# A nanobody against a bacterial SH3 domain-containing protein

The nanobody covered a patch of strands and loops on its target, a bacterial SH3 domain-containing protein. One side of the patch offered an isoleucine among serines and threonines. The other offered a tyrosine and a loop of alanine and glycine, small residues that leave the backbone accessible.

Target sequence: MIFAVSLFAFGGSASAATFTPKAEPDVSILASGGTVGIYGANMRSCSKVSCSTITTFSSGKTITGTWVTGEYVQGHYTNSDKWLKVTYAGATGFVSVTTLSYYYGL

Starting nanobody: EVQLVESGGGLVQAGGSLGLSCSASGLAGPFAAMGWYRQAPGKQREFVARISINGYASYADTVKGRFTISRDNAKNTVYLQMNSLKPEDTAVYYCSSYDDDDNQYWGQGTLVTVSS

Predicted complex (target, then binder):
């Protein structure tokens, strides 16, 4: 599978993010994400357990995003300082990897 | 078929207040998030406010402290209370919602005009 990850070389300056190339060819290889485990998962306003919960995901929900380092959490599936930065329902938040029964791209 | 219907737009003097509402239909369960965007003449549509099903509210910096978003999940309705209105708030206000699968829906818009 050949990915052409191209950013528009844009001189228009507009940082307005007009710049998604039409190269959606295959999101599965570039994606990071996981599946919410049986305990559910909070999508939080920052990558700490003390941050406000924006929304919750039910067991079995698949989510995608990018991995970031945040607070270390001891969880049921793993212990880790990795959090998935997720855009969902118009909001951006953070899900601890320790709530995922399966994850990839880490 | 999801439909969003805004109401409450109109003409108001600067410094005044106006309340918008948006009723949603066509989905069996509550929406994951509901919110408001606006578009002034000659400008791009911009985010105003959003509220999650859990009640977590987010605001654009330009409206914080003046606008309050709320929702009634039983009625599938979102509200925007706009206080201390400025001429710069003049725009068509669009209701927006997201379902659980991250599909986004839009209303037709309601015009708010703030005169000096």
């Amino acid at each position: 599978m050949i990915f052409a990850v191209s950013l528009f070389a844009f001189g228009g300056s507009a940082s307005a993010a007009t710049f998604t190339p039409k190269a959606e060819p295959d999101v599965s290889i570039l994606a990071s994400g996981g599946t919410v485990g049986i305990y559910g998962a909070n999508m939080r306003s920052c990558s700490k357990v003390s941050c406000s919960t924006i929304t919750t995901f039910s067991s079995g929900k698949t989510i995608t995003g990018t991995w970031v380092t945040g607070e270390y959490v001891q969880g049921h599936y793993t212990n880790s300082d990795k959090w998935l930065k997720v855009t969902y329902a118009g909001a951006t938040g953070f899900v601890s990897v320790t709530t995922l029964s399966y994850y990839y791209g880490l | 078929e999801v439909q969003l219907v805004e109401s409450g737009g109109g003409l108001v003097q600067a410094g005044g207040s106006l309340g918008l509402s948006c009723s949603a239909s066509g989905l069996a369960g509550p929406f994951a998030a509901m919110g408001w965007y606006r578009q002034a003449p000659g400008k791009q549509r911009e985010f105003v406010a959003r509220i999650s099903i859990n009640g977590y509210a987010s605001y654009a910096d330009t409206v914080k402290g003046r606008f309050t978003i709320s929702r009634d999940n039983a009625k599938n309705t979102v509200y925007l209370q706009m206080n201390s209105l400025k001429p710069e708030d003049t725009a068509v206000y669009y209701c927006s919602s997201y379902d659980d699968d991250d599909n986004q829906y839009w209303g037709q818009g309601t015009l708010v005009t703030v005169s000096s």

Every structure and binding outcome here came from prediction, and none was measured. Residues are numbered sequentially along each chain, without an antibody numbering scheme, and belong to the binder unless marked as the target's.

At the start, CDR2 spanned the patch, with Y56 and S52 at target I54 and R50 at target G90. A32 of CDR1 rested on target Y88, while CDR3 met target K61 and target Y88 to G90. Each candidate was made from, and compared with, the best design so far, called the reference.

## CDR2 and the CDR3 tyrosine

N54K+Y98S was predicted to be strongly unfavorable for binding. In the reference, N54 had grazed target T53 to T56, and Y98 had lain against target A89 and G90. The candidate could not be placed reliably, so its contacts were unknown. Serine cannot cover a loop as an aromatic ring does, which may have mattered, although the lysine could also have contributed.

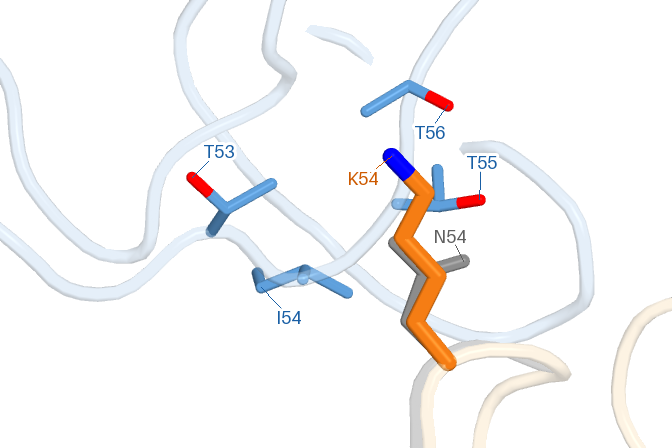
N54K near target T53 to T56, overlaid on the reference pose, with the old side chain gray, the new one orange and target residues blue. Here and below, any dashes link polar atoms that lie close in one sampled model; some don't hold up in repeat predictions, and the text doesn't count them.

The bottom line on R50H+S52Q+Y98F was much poorer predicted binding. R50 and S52 had hydrogen-bonded to the backbone of target G90 and I54, respectively, and no dependable pose remained. Such bonds are sensitive to side-chain reach, so altering both donors, while also removing the Y98 hydroxyl, may have loosened both sides of the patch.

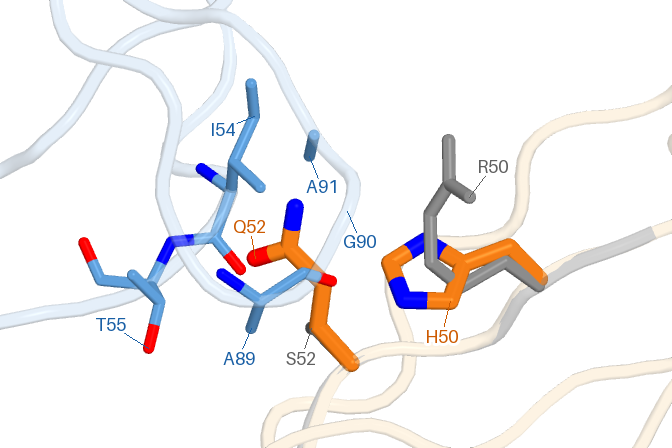
R50H and S52Q on the reference pose, with target I54, T55 and A89 to A91.

In the I53T+Y56F variant, the modelled interaction was preserved, and the starting design remained the reference. F56 lay against target S45, S52 and I54 as tyrosine had, suggesting that the ring mattered more than its hydroxyl here. I53 had only brushed target T55, and T53 made no consistent contact.

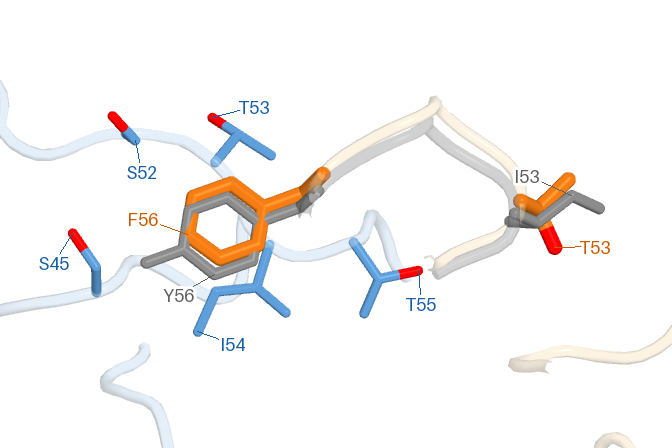
Y56F and I53T beside target S45 and S52 to T55.

Under N54D+Y98F+D101A, computed binding was far worse. N54 and D101 had been marginal contacts, the latter with target K61, yet no convincing complex emerged. The candidate relocated a negative charge and removed the Y98 hydroxyl, and the old contacts did not reveal which mattered.

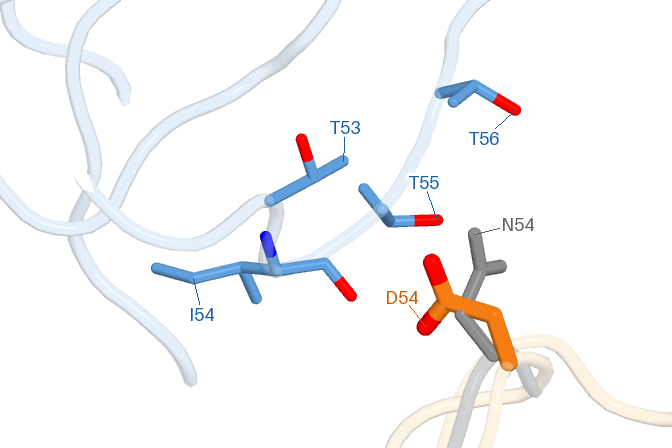
N54D on the reference pose, near target T53 to T56.

## Around the target's glycine loop

R50S+D100I was highly unfavorable for predicted binding, leaving no reliable pose. Serine was probably too short to replace arginine against target G90. D100 had bonded to target K61 and Y88 through its backbone, which isoleucine retains, although a branched, nonpolar side chain might have reshaped CDR3.

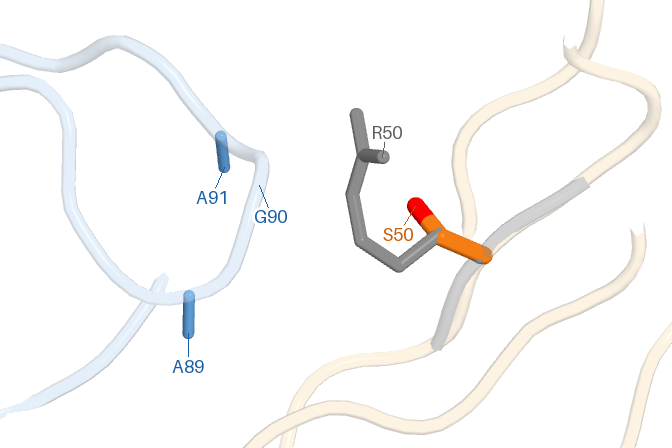
R50S overlaid on the reference pose, with target A89 to A91.

For R50K+N54D+Y98R, the verdict was much poorer expected binding. R50 and Y98 had both leaned on target G90, and their replacements found no settled arrangement. Lysine keeps arginine's charge without its flat tip, while arginine at position 98 puts a flexible cation where a ring had been. Either might have fitted this uncharged loop poorly.

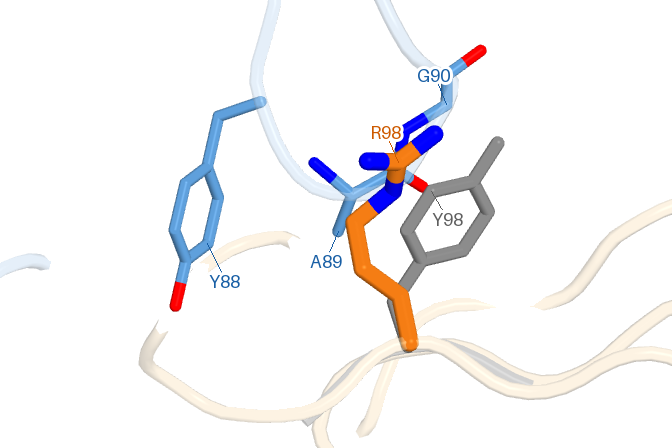
Y98R on the reference pose, beside target Y88 to G90.

In the Y56R+Y98R variant, the predicted interaction was greatly weakened. Y56 had covered target S45, S52 and I54, and Y98 target A89 and G90. With both replaced, the binder's position became uncertain. Neither surface offered an acidic partner, so the arginines plausibly sacrificed packing for little return.

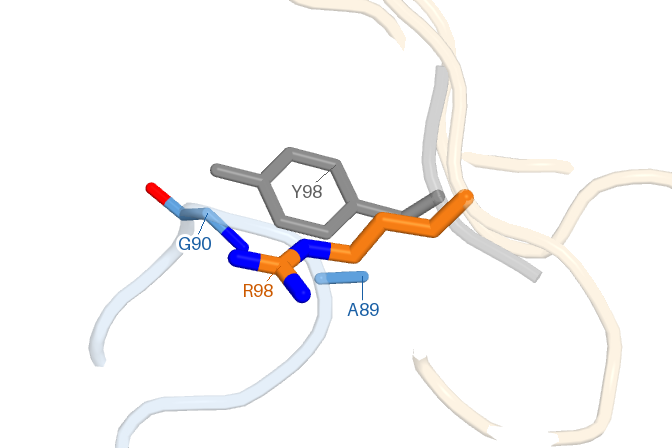
Y98R superimposed on the reference pose, with target A89 and G90.

Under R50Y+D102S, modelled binding was essentially unaffected, and the reference was kept. Y50 lay against target G90 and A91 and bonded to the backbone of target A89, where arginine had used that of G90. S102 kept aspartate's bond to the target A89 backbone but lost its packing against target Y88, and the D100 backbone bond to that tyrosine also disappeared. Gains and losses may have cancelled.

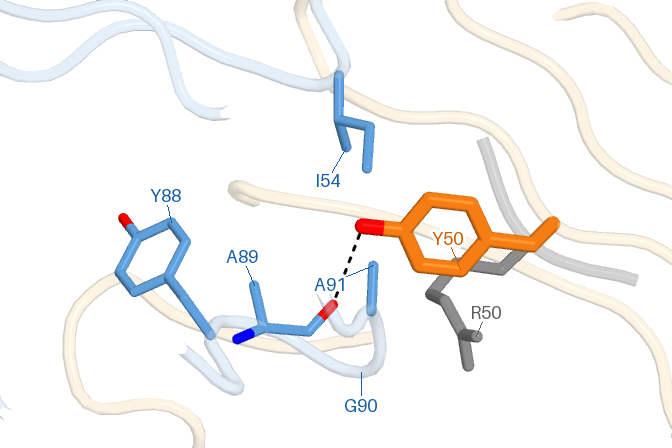
R50Y among target I54 and Y88 to A91.

## CDR1 and the neighboring loops

A32T+Y56W+D100P was predicted to be very unfavorable for binding, and no trustworthy pose was found. Larger side chains replaced A32 against target Y88 and Y56 against target S45, S52 and I54, so crowding was possible. Proline also restricts the backbone and lacks an amide hydrogen, a likely liability where D100 had bonded through its main chain.

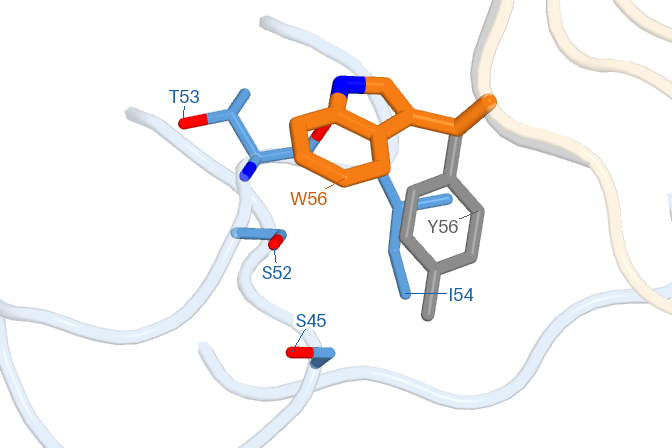
Y56W on the reference pose, near target S45 and S52 to I54.

The bottom line on A33S+R50Q+Y98G was far poorer computed binding. A33 had only skimmed target A89, whereas R50 and Y98 had sat firmly against that loop. The new contacts could not be resolved, but shortening one side chain and deleting the other probably left the loop poorly covered.

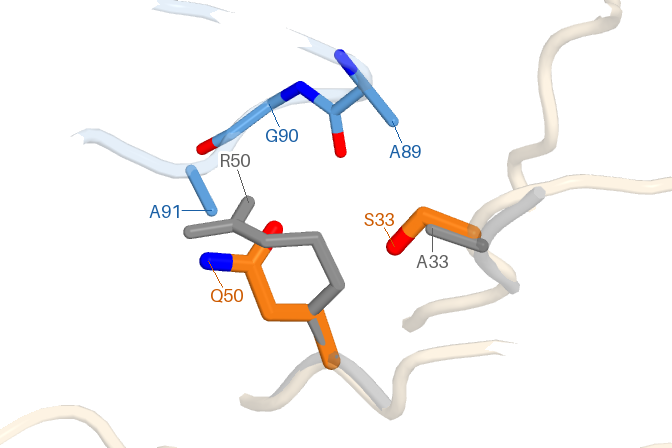
R50Q and A33S on the reference pose, with target A89 to A91.

## CDR2 along the target's I54 strand

In the N54S+Y56R variant, the expected interaction was sharply weakened, with no clear placement on the target. N54 had made only glancing contacts, so the likelier cause was exchanging the Y56 ring for a charged chain beside nonpolar target I54.

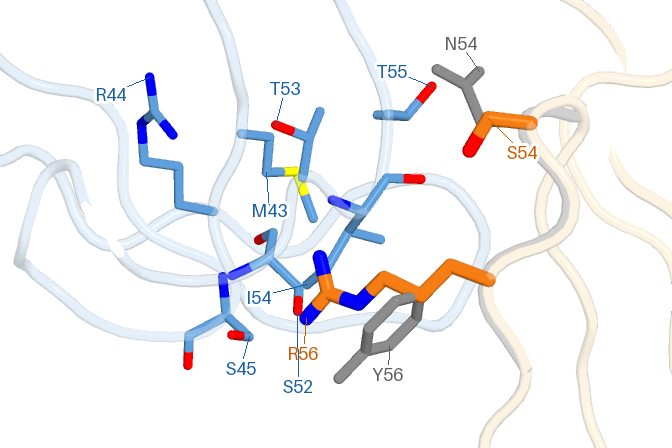
Y56R and N54S on the reference pose, with target M43 to S45 and S52 to T55.

Under S52W+N54S+Y56F, predicted binding was better, and this candidate became the reference. S52 had bonded to the backbone of target I54. W52 instead packed against target I54 and A91 and bonded to the target A89 backbone, bridging the two sides of the patch. S54 took over the bond to target I54, while F56 lay against target S52 and I54, without the earlier contact with target S45. The added nonpolar bridge was a plausible source of the gain.

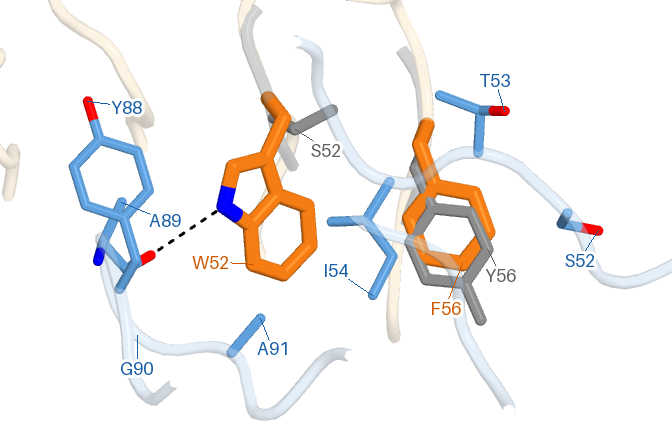
Y56F and S52W with target S52 to I54 and Y88 to A91.

S54N+F56Y was favorable for modelled binding and was carried forward. N54 bonded to the backbone of target T53 as well as I54, probably because an amide can both donate and accept over a longer reach than serine. Y56 kept the contacts of F56. These reversions left S52W as the only difference from the start, showing that tryptophan alone improved the prediction.

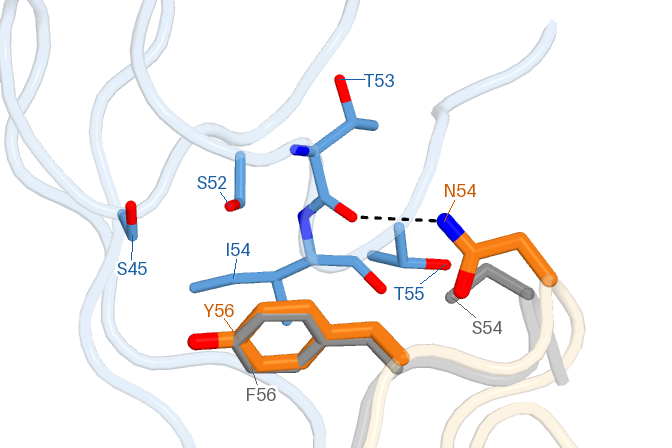
F56Y and S54N beside target S45 and S52 to T55.

## CDR3 and its CDR2 partners

For W52A+Y98Q, the result was much poorer predicted binding. In the new reference, W52 had touched target I54, T55, A89 and A91, with Y98 against target A89 and G90. The candidate had no credible pose, consistent with losing aromatic cover across the patch.

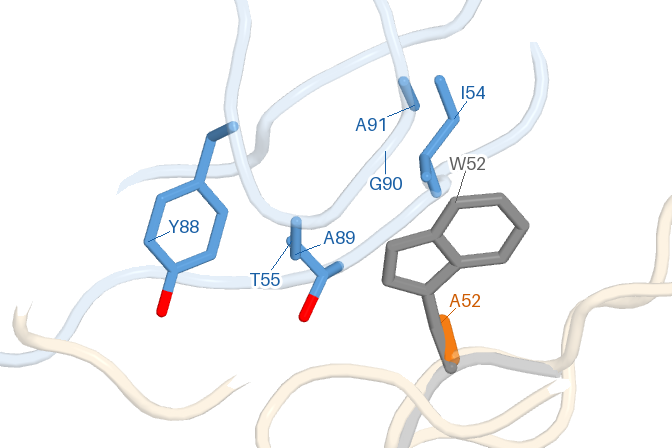
W52A on the reference pose, with target I54, T55 and Y88 to A91.

In the Y98H+D101S+D102S variant, the computed interaction was severely weakened, and its geometry was uncertain. D101 had scarcely reached target K61, and D102S, at target Y88 and A89, had been tolerated alongside R50Y. Suspicion therefore fell on the smaller, more polar ring at position 98, although removing neighboring negative charges could also have altered CDR3.

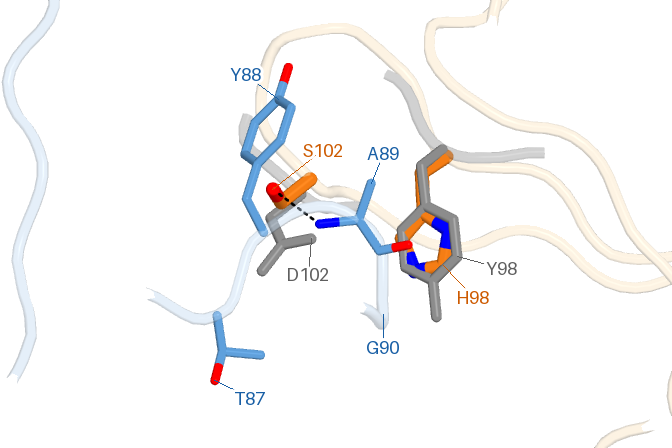
D102S and Y98H near target T87 to G90.

Under I53F+Y98R, binding was expected to be far worse. I53 had been peripheral, just reaching target T55, whereas Y98 had covered target A89 and G90. As with every earlier replacement of Y98, no reliable complex formed, though the bulkier F53 could not be cleared of blame.

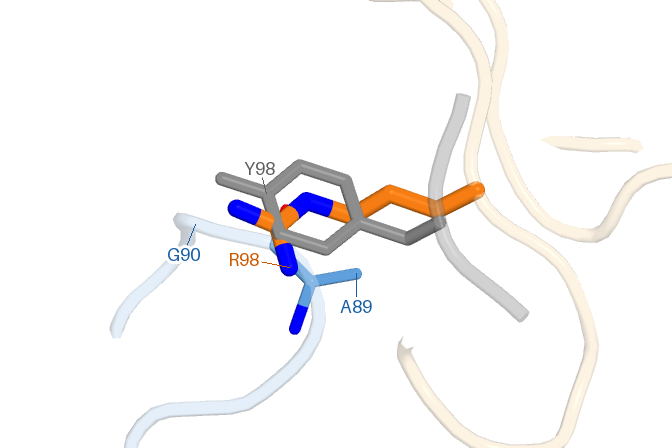
Y98R beside target A89 and G90.

N54L+Y56G+D99G was strongly unfavorable for predicted binding and left the pose undetermined. Leucine could not reproduce the N54 side-chain bonds to target T53 and I54, and glycine offered nothing in place of the Y56 ring. D99 had hardly met target Y88, but the added glycines may also have made both loops too flexible.

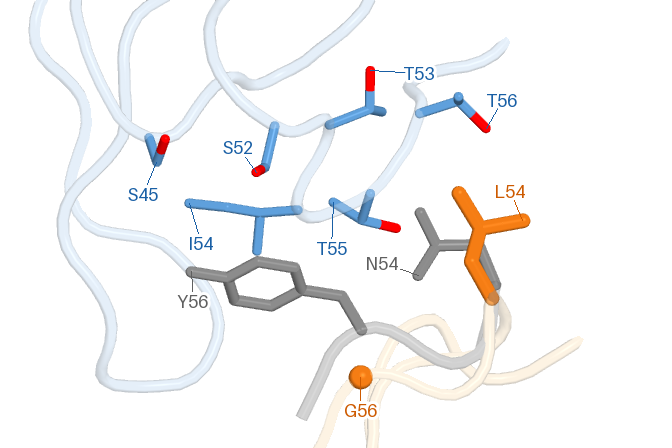
N54L and Y56G with target S45 and S52 to T56.

## Between target I54 and A91

The bottom line on R50K+D99S was far poorer modelled binding. K50 bonded to the backbone of target A89 and G90 but lost arginine's packing against the glycine. W52 gained contact with target Y88 while losing its bond to target A89, and S99, like D99, only grazed target Y88. Arginine's flat tip may have helped seat the loop, although these modest shifts did not fully explain so large a drop.

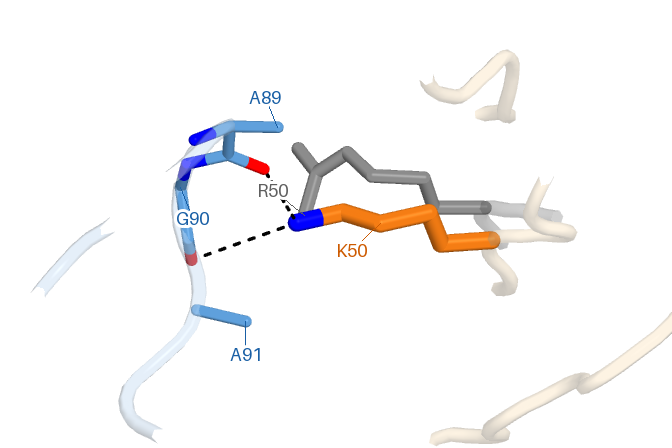
R50K beside target A89 to A91.

In the W52M+I53V variant, the predicted interaction was strengthened, making it the new reference. M52 kept the packing against target I54, T55 and A91 but gave up tryptophan's contact and hydrogen bond with target A89. R50 gained packing against target A91, and V53 brushed target T55 as I53 had. Slimmer, flexible methionine may have filled the space while letting arginine settle closer, but its effect was not separated from that of valine.

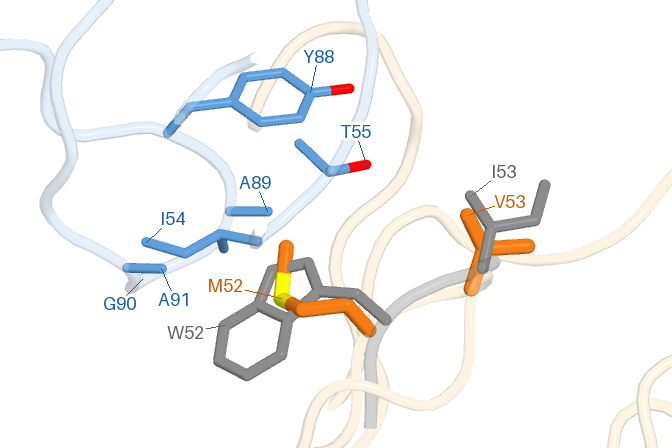
W52M and I53V with target I54, T55 and Y88 to A91.

## The whole interface

That candidate was the best overall. It differed from the start only by S52M+I53V, had a confidently modelled interface and was predicted to bind far better.

Final nanobody: EVQLVESGGGLVQAGGSLGLSCSASGLAGPFAAMGWYRQAPGKQREFVARIMVNGYASYADTVKGRFTISRDNAKNTVYLQMNSLKPEDTAVYYCSSYDDDDNQYWGQGTLVTVSS

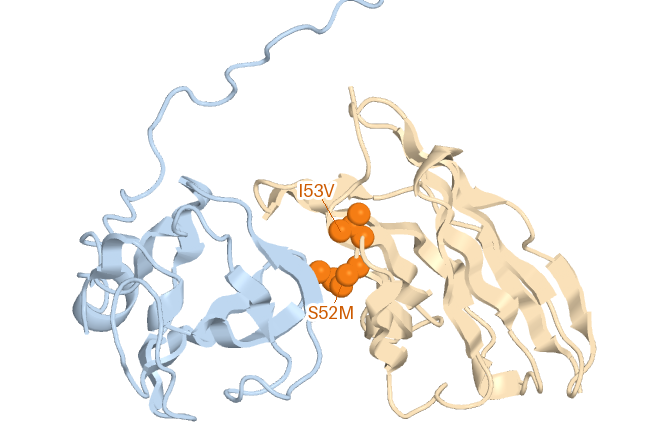
The final complex, with the target pale blue, the binder pale orange and the side chains changed by S52M+I53V as orange spheres.

The predictions favored nonpolar cover combined with hydrogen bonds to the target's backbone. Position 52 did best with a sizeable hydrophobic side chain, methionine or tryptophan, spanning target I54 and A91. Beside it, the preferred arrangement had asparagine at 54 bonding to target T53 and I54, and tyrosine at 56, where phenylalanine was tolerated. The target's glycine loop was best served by flat groups able to pack and hydrogen-bond, arginine or possibly tyrosine, at 50, together with tyrosine at 98. Small A32, the D100 backbone and polar D102 completed the interface around target Y88.

The predictions argued against replacing Y98, shortening R50 or exchanging it for lysine, putting arginine, glycine or tryptophan at 56, and placing proline or isoleucine at 100. Each of these came with other substitutions, so they remained warnings drawn from combinations, with the case for keeping Y98 the most often repeated.